# Replacements in a nanobody against an iron-containing alcohol dehydrogenase

Our target was the iron-containing alcohol dehydrogenase of Desulfosarcina cetonica.

Target sequence: MAFSNASLGLDHALAHSLGGKLDVAHGLIHPVLLPSVMRFNLPSCVEKMANIGEIIIGRRLSGAEATAREGIARLEAFFADFNISTRLRDIVSDCDVLPKICEMALHDTCLVTNPREADVDAMLDICKACW

Starting nanobody: QVQLQESGGGLVQAGGSLRLSCAASGSLSSFLGVGWYRQAPGKQRELVAHSFLGFIENYADSVKGRFTISRDNAKNTVYLQMNSLKPEDTAVYYCNAARPPLGGGTLSYWGQGTQVTVSS

Modelled complex:
Amino acid sequence: MAFSNASLGLDHALAHSLGGKLDVAHGLIHPVLLPSVMRFNLPSCVEKMANIGEIIIGRRLSGAEATAREGIARLEAFFADFNISTRLRDIVSDCDVLPKICEMALHDTCLVTNPREADVDAMLDICKACW
Amino acid sequence: QVQLQESGGGLVQAGGSLRLSCAASGSLSSFLGVGWYRQAPGKQRELVAHSFLGFIENYADSVKGRFTISRDNAKNTVYLQMNSLKPEDTAVYYCNAARPPLGGGTLSYWGQGTQVTVSS
């Protein structure tokens, strides 16, 4: 699989914090977070994300960013085709816990390998994008 | 096109273990998801386990803690390790591999199945 942990450090950090706080399996959390985390990381790793997109869609489009964005959209649709929830509200009943979860994720060691720096406000924006 | 062939099924006593294998005729590295399903007589096919992107694993509640999905991309093979087997695990087990096609949607490939029978 072309995904690397370095490209997904923020996804793992948020999933660890959500799973630990809410006692929810990581396999249910990742399909919700991953497309939004990939979109957040995209400006910092366009070519690597386009390589991933090319694998997902089977070809390159006219540009790296277009290939990456189409790949992310196809991944999101792929998860939906398996009847897996893609909305954070389906696994988090009270959105008031999200700031604490993002603070926990800020200190997760997986975050160090994420290609784009993320503070609590960025993490909250990601959570809102997949709510 | 990829063809999938399951093996490793058979008759086993309750409490026993089996390891199912699913050999692919081509590379599995482009497949975003692999999984195992089962169908008992008179029932609908049900999910047993999925693995997405090599790190996202989901299991049916009835098999959590007893079954483990894995894959070996070098061998183009998907595995299902089944421990602490129960008579209710008796079914035909099907391997599945899925990826997005070039034109959109999801393309799934299925094996022909392998029978697992758990006697009490």
């Amino acid at each position: 699989m072309a995904f690397s942990n370095a490209s997904l450090g923020l996804d793992h950090a948020l999933a660890h914090s959500l799973g630990g706080k809410l006692d929810v399996a990581h396999g249910l959390i990742h399909p919700v977070l991953l497309p939004s985390v990939m979109r957040f990381n995209l400006p910092s790793c366009v070519e690597k994300m386009a390589n991933i997109g090319e694998i997902i869609i089977g070809r390159r489009l006219s540009g790296a960013e277009a290939t990456a964005r189409e790949g992310i959209a196809r991944l999101e649709a792929f998860f939906a085709d398996f009847n897996i929830s893609t909305r954070l509200r389906d696994i988090v009943s009270d959105c008031d816990v999200l700031p604490k979860i993002c603070e926990m994720a800020l200190h997760d060691t997986c975050l160090v390998t994420n290609p784009r720096e993320a503070d609590v406000d960025a993490m909250l924006d990601i959570c809102k994008a997949c709510w | 096109q990829v063809q999938l062939q399951e093996s490793g099924g058979g008759l086993v006593q309750a409490g026993g273990s089996l390891r199912l294998s699913c050999a692919a005729s081509g590379s599995l590295s482009s497949f975003l998801g692999v999984g195992w399903y089962r169908q008992a007589p008179g029932k609908q096919r049900e999910l047993v386990a999925h693995s997405f992107l090599g790190f996202i694993e989901n299991y049916a509640d009835s098999v959590k803690g007893r079954f483990t999905i894995s894959r070996d991309n070098a061998k183009n093979t998907v595995y299902l390790q089944m421990n602490s087997l129960k008579p209710e695990d008796t079914a035909v087990y099907y391997c599945n591999a899925a990826r997005p096609p070039l034109g959109g949607g999801t393309l799934s490939y299925w094996g022909q199945g392998t029978q697992v029978t758990v006697s009490s």

Every structure and every effect on binding described here was computed, not measured.

## Glu57 to Met, Gly104 to Ser

Changing the nanobody's Glu57 to Met and Gly104 to Ser left predicted binding essentially unchanged. Before and after, position 57 only grazed target Gly27, and position 104 only grazed target Arg74, so there was probably little to gain or lose. The template, meaning our best design so far, remained the starting nanobody.

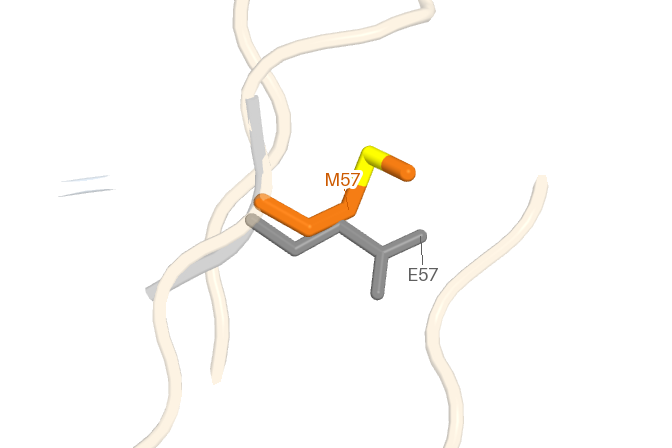
Glu57 to Met is shown with the old side chain in gray and the new in orange; target residues, blue in close-ups, are too distant to appear here. Only one of the repeated predictions is pictured each time, with dashes for its possible hydrogen bonds; a bond that most other predictions lack is treated as absent in the text.

## Ile56 to Trp, Asn58 to Asp, Leu102 to Gly

The mutant with Ile56 to Trp, Asn58 to Asp and Leu102 to Gly was a far poorer predicted binder. In the template, binder Ile56 lay against target Gly27, His30 and Pro31, Asn58 against target Gly27, and Leu102 against target Gly58. The mutant could not be placed reliably, so crowding by tryptophan was only one possible explanation.

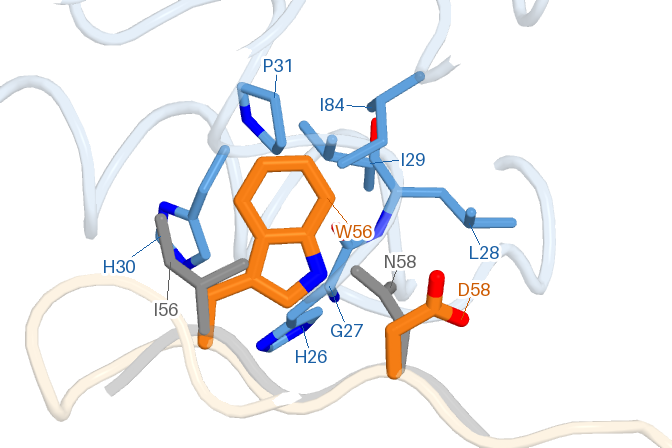
Ile56 to Trp and Asn58 to Asp are overlaid on the template's pose, near target Gly27, His30 and Pro31.

## Leu53 to Phe, Phe55 to Tyr

Together, Leu53 to Phe and Phe55 to Tyr were predicted to weaken binding. Both sat in the second binding loop, CDR2. Position 53 kept target Phe3 and Leu75 and added Met1 and Phe79, while position 55 kept target His12 and His30 and added Phe3. Notice that touching more of the target did not help. Perhaps tyrosine's hydroxyl was costly to bury, but the contacts alone did not explain the loss.

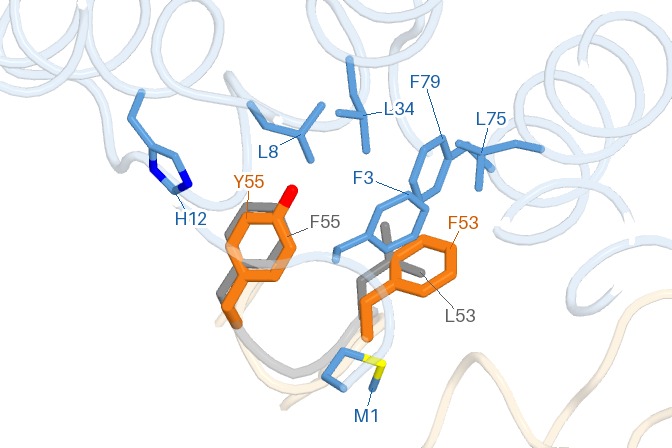
Leu53 to Phe and Phe55 to Tyr appear with target Met1, Phe3, His12, Leu75 and Phe79.

## Leu32 to Trp, Leu53 to Trp, Pro101 to Glu

For Leu32 to Trp, Leu53 to Trp and Pro101 to Glu, the predicted effect was strongly negative. Leu32, in CDR1, had rested on target Ile56 and Phe78, and Leu53 on target Phe3 and Leu75. The backbone of Pro101, in CDR3, had hydrogen-bonded to target Arg74. No dependable complex emerged, possibly because tryptophan was too large for one or both leucine sites.

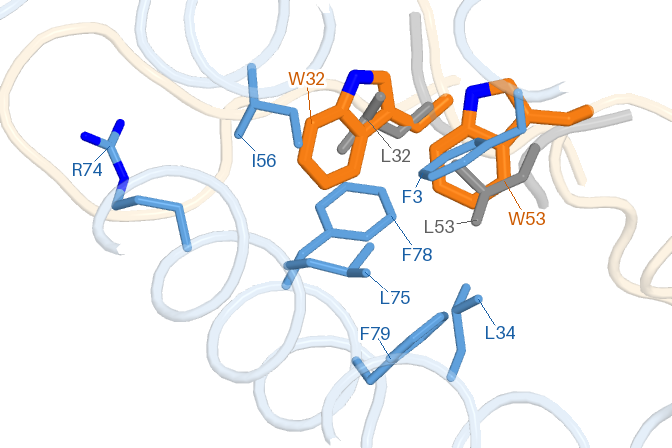
Leu32 to Trp and Leu53 to Trp are drawn with target Phe3, Ile56, Leu75 and Phe78.

## Leu32 to Asn, Phe55 to Tyr

Pairing Leu32 to Asn with Phe55 to Tyr gave a much poorer predicted binder, whose position on the target was uncertain. Asparagine is close to leucine in size, but its polar amide would be an unlikely partner for target Ile56 and Phe78. The tyrosine may have contributed too.

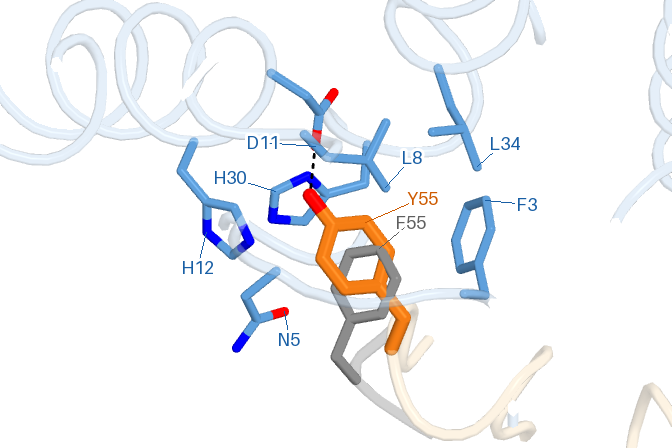
Phe55 to Tyr is seen among target Phe3, Leu8, His12, His30 and Leu34.

## Phe55 to Gly, Glu57 to Gly

Phe55 to Gly with Glu57 to Gly was predicted to weaken binding greatly. The ring that had lain against target His12 and His30 was gone, and no trustworthy pose was found. Since Glu57 had hardly reached the target, the missing ring seemed the likelier cause, although the glycines could also have loosened the loop.

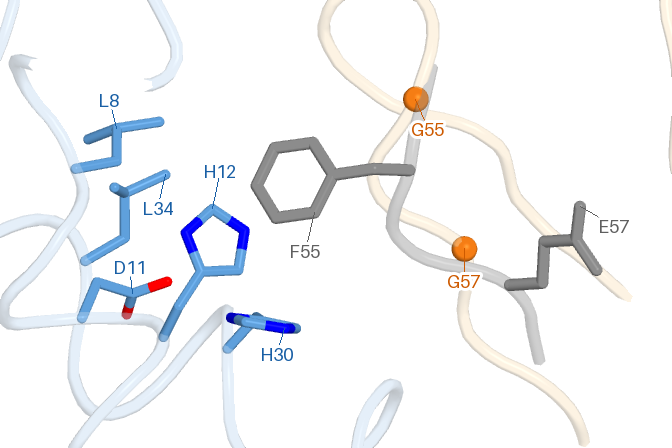
Phe55 to Gly and Glu57 to Gly are shown beside target Leu8, His12, His30 and Leu34.

## Leu32 to Arg, Phe55 to Tyr, Gly105 to Arg

Next came Leu32 to Arg, Phe55 to Tyr and Gly105 to Arg, with a large negative predicted effect. Gly105 had skimmed target Asp81, so you might imagine a salt bridge, but there was no reliable structure to support one. Arginine at 32 would also have brought a charge to the nonpolar target Ile56 and Phe78.

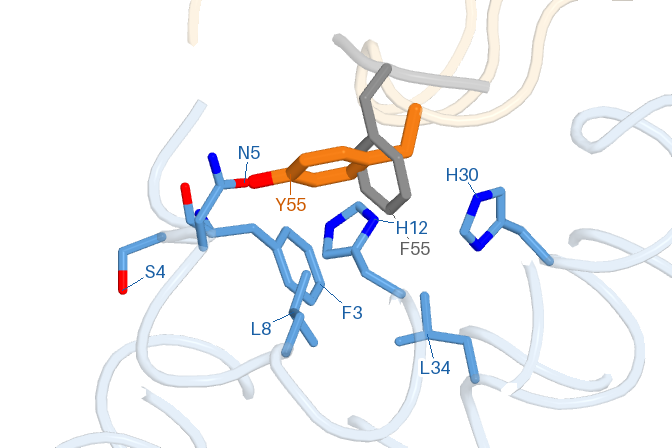
Phe55 to Tyr is superimposed on the template's pose, with target Phe3, His12 and His30.

## Leu53 to Gly, Arg99 to Lys, Pro101 to Glu

With Leu53 to Gly, Arg99 to Lys and Pro101 to Glu, we had a poorer predicted binder. Gly53 lost target Leu75 and only brushed Met1 and Phe3, while binder Leu32 came away from target Ile56. Position 99 still grazed target Phe78, and Glu101 kept the backbone hydrogen bond to target Arg74. That pointed to lost hydrophobic packing as the probable cost.

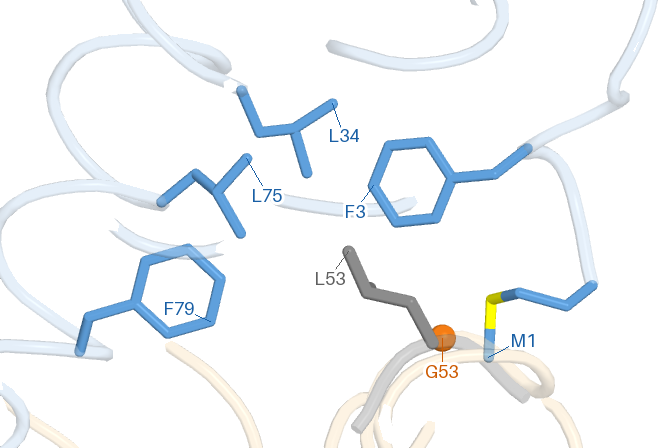
Leu53 to Gly appears with target Met1, Phe3, Leu34, Leu75 and Phe79.

## Leu32 to Gly, Phe52 to Tyr, Leu53 to Phe

The replacements Leu32 to Gly, Phe52 to Tyr and Leu53 to Phe were predicted to weaken binding sharply. Binder Phe52 had nestled among target Phe78, Phe79, Phe82 and Ile84, an oily patch with little to offer a hydroxyl, and glycine at 32 removed another partner of target Phe78. Either could have mattered, but the mutant's placement was too doubtful to tell.

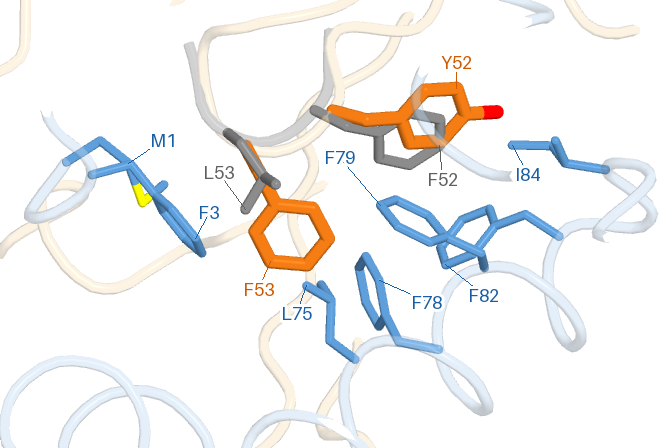
Phe52 to Tyr and Leu53 to Phe are laid onto the template's pose, by target Leu75, Phe78, Phe79 and Phe82.

## Glu57 to Arg, Ala98 to Phe, Thr106 to Asp

Glu57 to Arg, Ala98 to Phe and Thr106 to Asp made a far poorer predicted binder, with no convincing pose. Ala98 and Thr106 had both touched target Phe78 and Phe82, and Thr106 had hydrogen-bonded to target Asp81. A ring may not have fitted in alanine's space, and the new aspartate may have repelled Asp81.

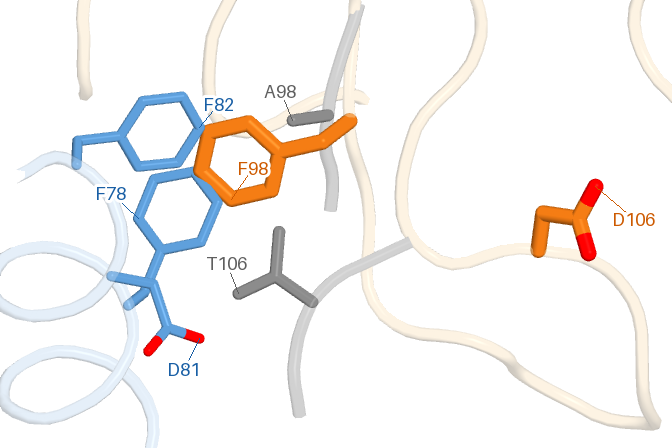
Ala98 to Phe and Thr106 to Asp are overlaid on the template's pose, beside target Phe78, Asp81 and Phe82.

## Ile56 to Val, Asn96 to Ala, Leu102 to Tyr

The predicted effect of Ile56 to Val, Asn96 to Ala and Leu102 to Tyr was heavily negative. Valine shortened the side chain facing target Gly27, His30 and Pro31, alanine replaced a residue on the fringe of target Phe82, and tyrosine added bulk by target Gly58. Without a credible complex, the cause stayed unclear.

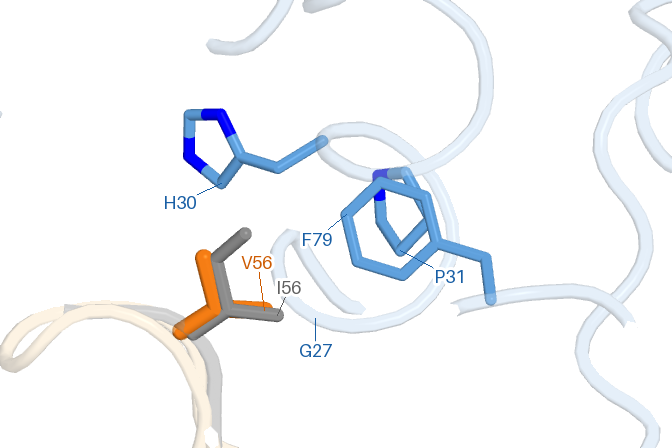
Binder Ile56 to Val is shown with target Gly27, His30, Pro31 and Phe79.

## Leu32 to Glu, Asn58 to Lys

Combining Leu32 to Glu and Asn58 to Lys was predicted to weaken binding severely, and left the pose unsettled. Glutamate put a charge where leucine had met target Ile56 and Phe78, and lysine put another near target Gly27. By now, large, tiny, polar and charged residues at 32 had all fared badly, though always alongside other replacements.

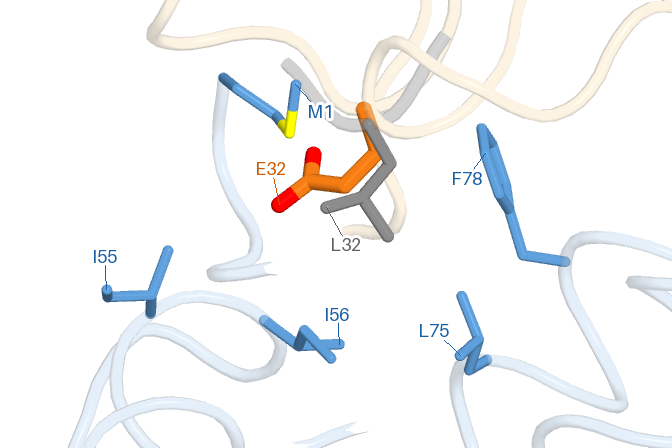
Leu32 to Glu is drawn near target Ile55, Ile56, Leu75 and Phe78.

## Leu53 to Phe, Pro101 to Gln, Gly104 to Ser

For Leu53 to Phe, Pro101 to Gln and Gly104 to Ser, the predicted effect was about neutral, and the template stayed. Phe53 kept target Phe3 and Leu75. At target Arg74, Gln101 kept the backbone hydrogen bond, binder Gly103 gained one, and Ser104 remained marginal. Phenylalanine at 53 thus looked tolerable, which cast suspicion on Tyr55 in their earlier pairing.

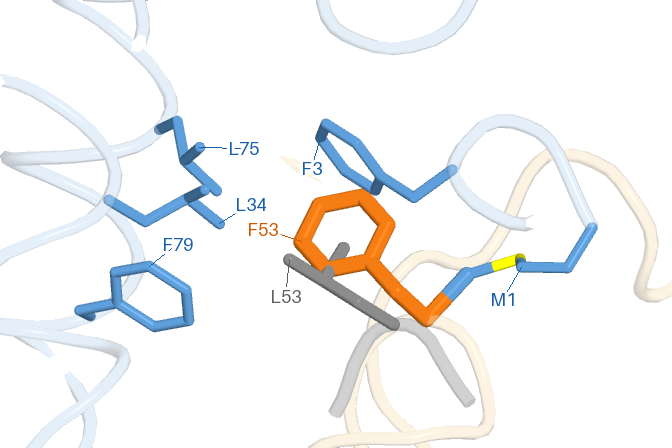
Leu53 to Phe is seen with target Met1, Phe3, Leu34, Leu75 and Phe79.

## Asn58 to Ile, Leu102 to Met

The mutant with Asn58 to Ile and Leu102 to Met was a better predicted binder and became the template. Where Asn58 had met only target Gly27, isoleucine also reached Leu28 and Ile84, plausibly extending the hydrophobic interface. Met102 stayed against target Gly58 and added a backbone hydrogen bond to target Arg74. Because the replacements came together, neither could take sole credit.

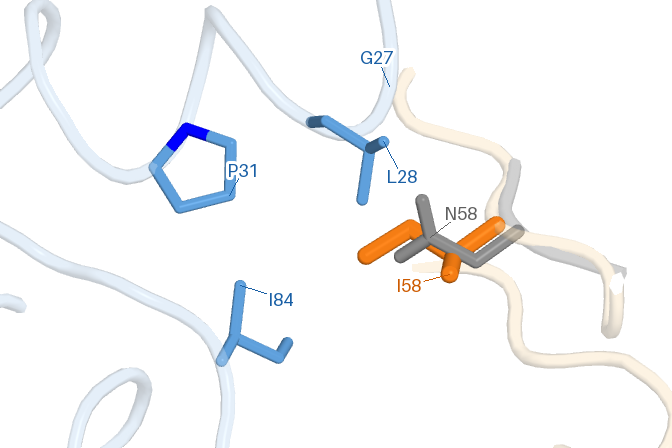
Asn58 to Ile appears with target Gly27, Leu28, Pro31 and Ile84.

## Phe52 to Ile, Pro100 to Ala, Thr106 to Ile

On that template, Phe52 to Ile, Pro100 to Ala and Thr106 to Ile were predicted to strengthen binding greatly, and all were carried forward. Binder Ile52 kept target Phe78, Phe79 and Phe82, so those contacts did not require a ring. Ile106 kept target Phe78 but gave up Asp81, hydrogen bond included.

Now consider position 100. Proline had leaned on target Phe78. Alanine instead formed a backbone-to-backbone hydrogen bond with target Ile56, and lay against target Arg74, bonding to it through the backbone too. Proline lacks an amide hydrogen and restricts the chain, so its removal may have let CDR3 settle better, though no mutant tested it alone.

Contacts shifted elsewhere as well. Framework Leu47 and binder Ile58 reached target Phe82, and Phe55 reached target Leu34. Meanwhile Leu53 left target Phe3, and binder Ile56 and Ile58 left target Gly27.

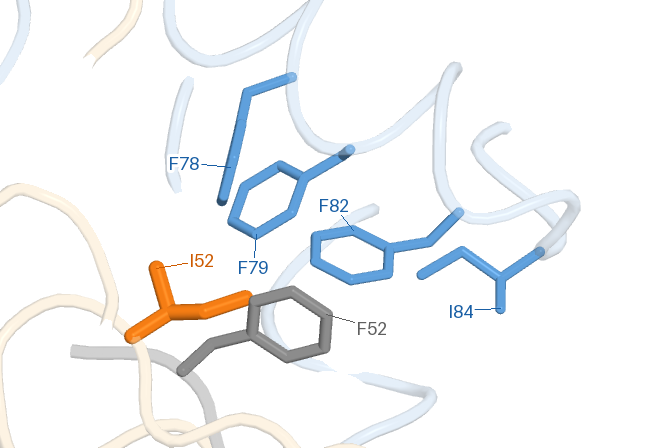
Phe52 to Ile is shown among target Phe78, Phe79, Phe82 and Ile84.

## Phe55 to Glu, Gly104 to Asp

Phe55 to Glu with Gly104 to Asp gave a much poorer predicted binder, and neither replacement was kept. The ring had been surrounded by target Phe3, Leu8, His12, His30 and Leu34, whereas glutamate met only Ser4 and Leu8. Binder Leu53, Ile56 and Ile58 lost target Leu75, Phe79 and Ile84, respectively, although Ile58 gained target Phe79 and Ile106 gained target Asp81. Position 104 still only grazed target Arg74, so trading the ring for a charge was the likelier cause.

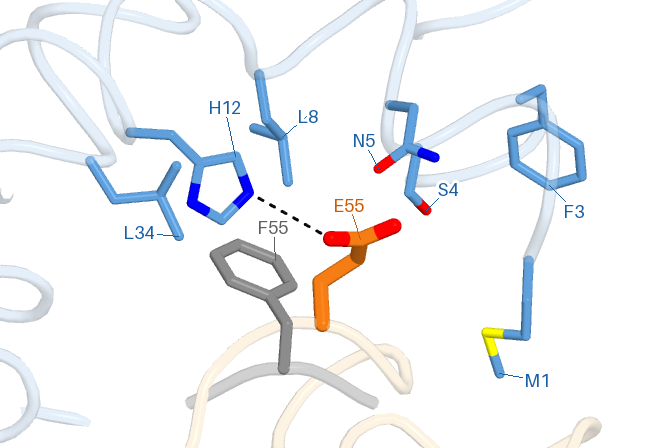
Phe55 to Glu is drawn with target Phe3, Ser4, Leu8, His12 and Leu34.

## What the predictions favored

The best predicted binder combined Phe52 to Ile, Asn58 to Ile, Pro100 to Ala, Leu102 to Met and Thr106 to Ile. It stood far above the start, with a confidently modelled interface.

Final nanobody: QVQLQESGGGLVQAGGSLRLSCAASGSLSSFLGVGWYRQAPGKQRELVAHSILGFIEIYADSVKGRFTISRDNAKNTVYLQMNSLKPEDTAVYYCNAARAPMGGGILSYWGQGTQVTVSS

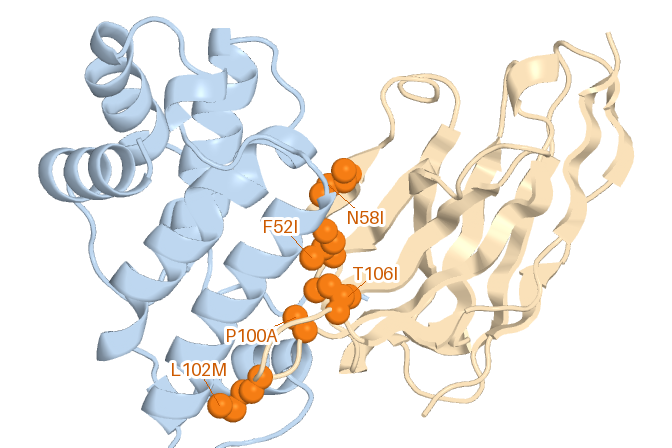
The whole final complex shows the target in pale blue, the binder in pale orange and the side chains changed from the start as orange spheres.

So what did this target want? The predictions favored nonpolar cover for target Phe78, Phe79, Phe82 and Ile84, supplied largely by the binder's Leu32, Leu47, a small Ala98, and isoleucines at 52, 56, 58 and 106. They also favored phenylalanine at 55, beside target His12 and His30, and a hydrophobic residue at 53, leucine or perhaps phenylalanine, against target Leu75.

In CDR3, they favored backbone hydrogen bonds, linking Ala100 to target Ile56 and positions 100, 101 and 105 to target Arg74, with Met102 resting on target Leu61 and Glu70. Positions 57 and 104 seemed peripheral.

Every mutant carried several replacements, so the warnings remained inferences. The predictions argued against replacing Leu32 or Phe55, stripping the side chain from 53, putting tryptophan at 53 or 56 or phenylalanine at 98, and bringing charges onto the target's hydrophobic surface.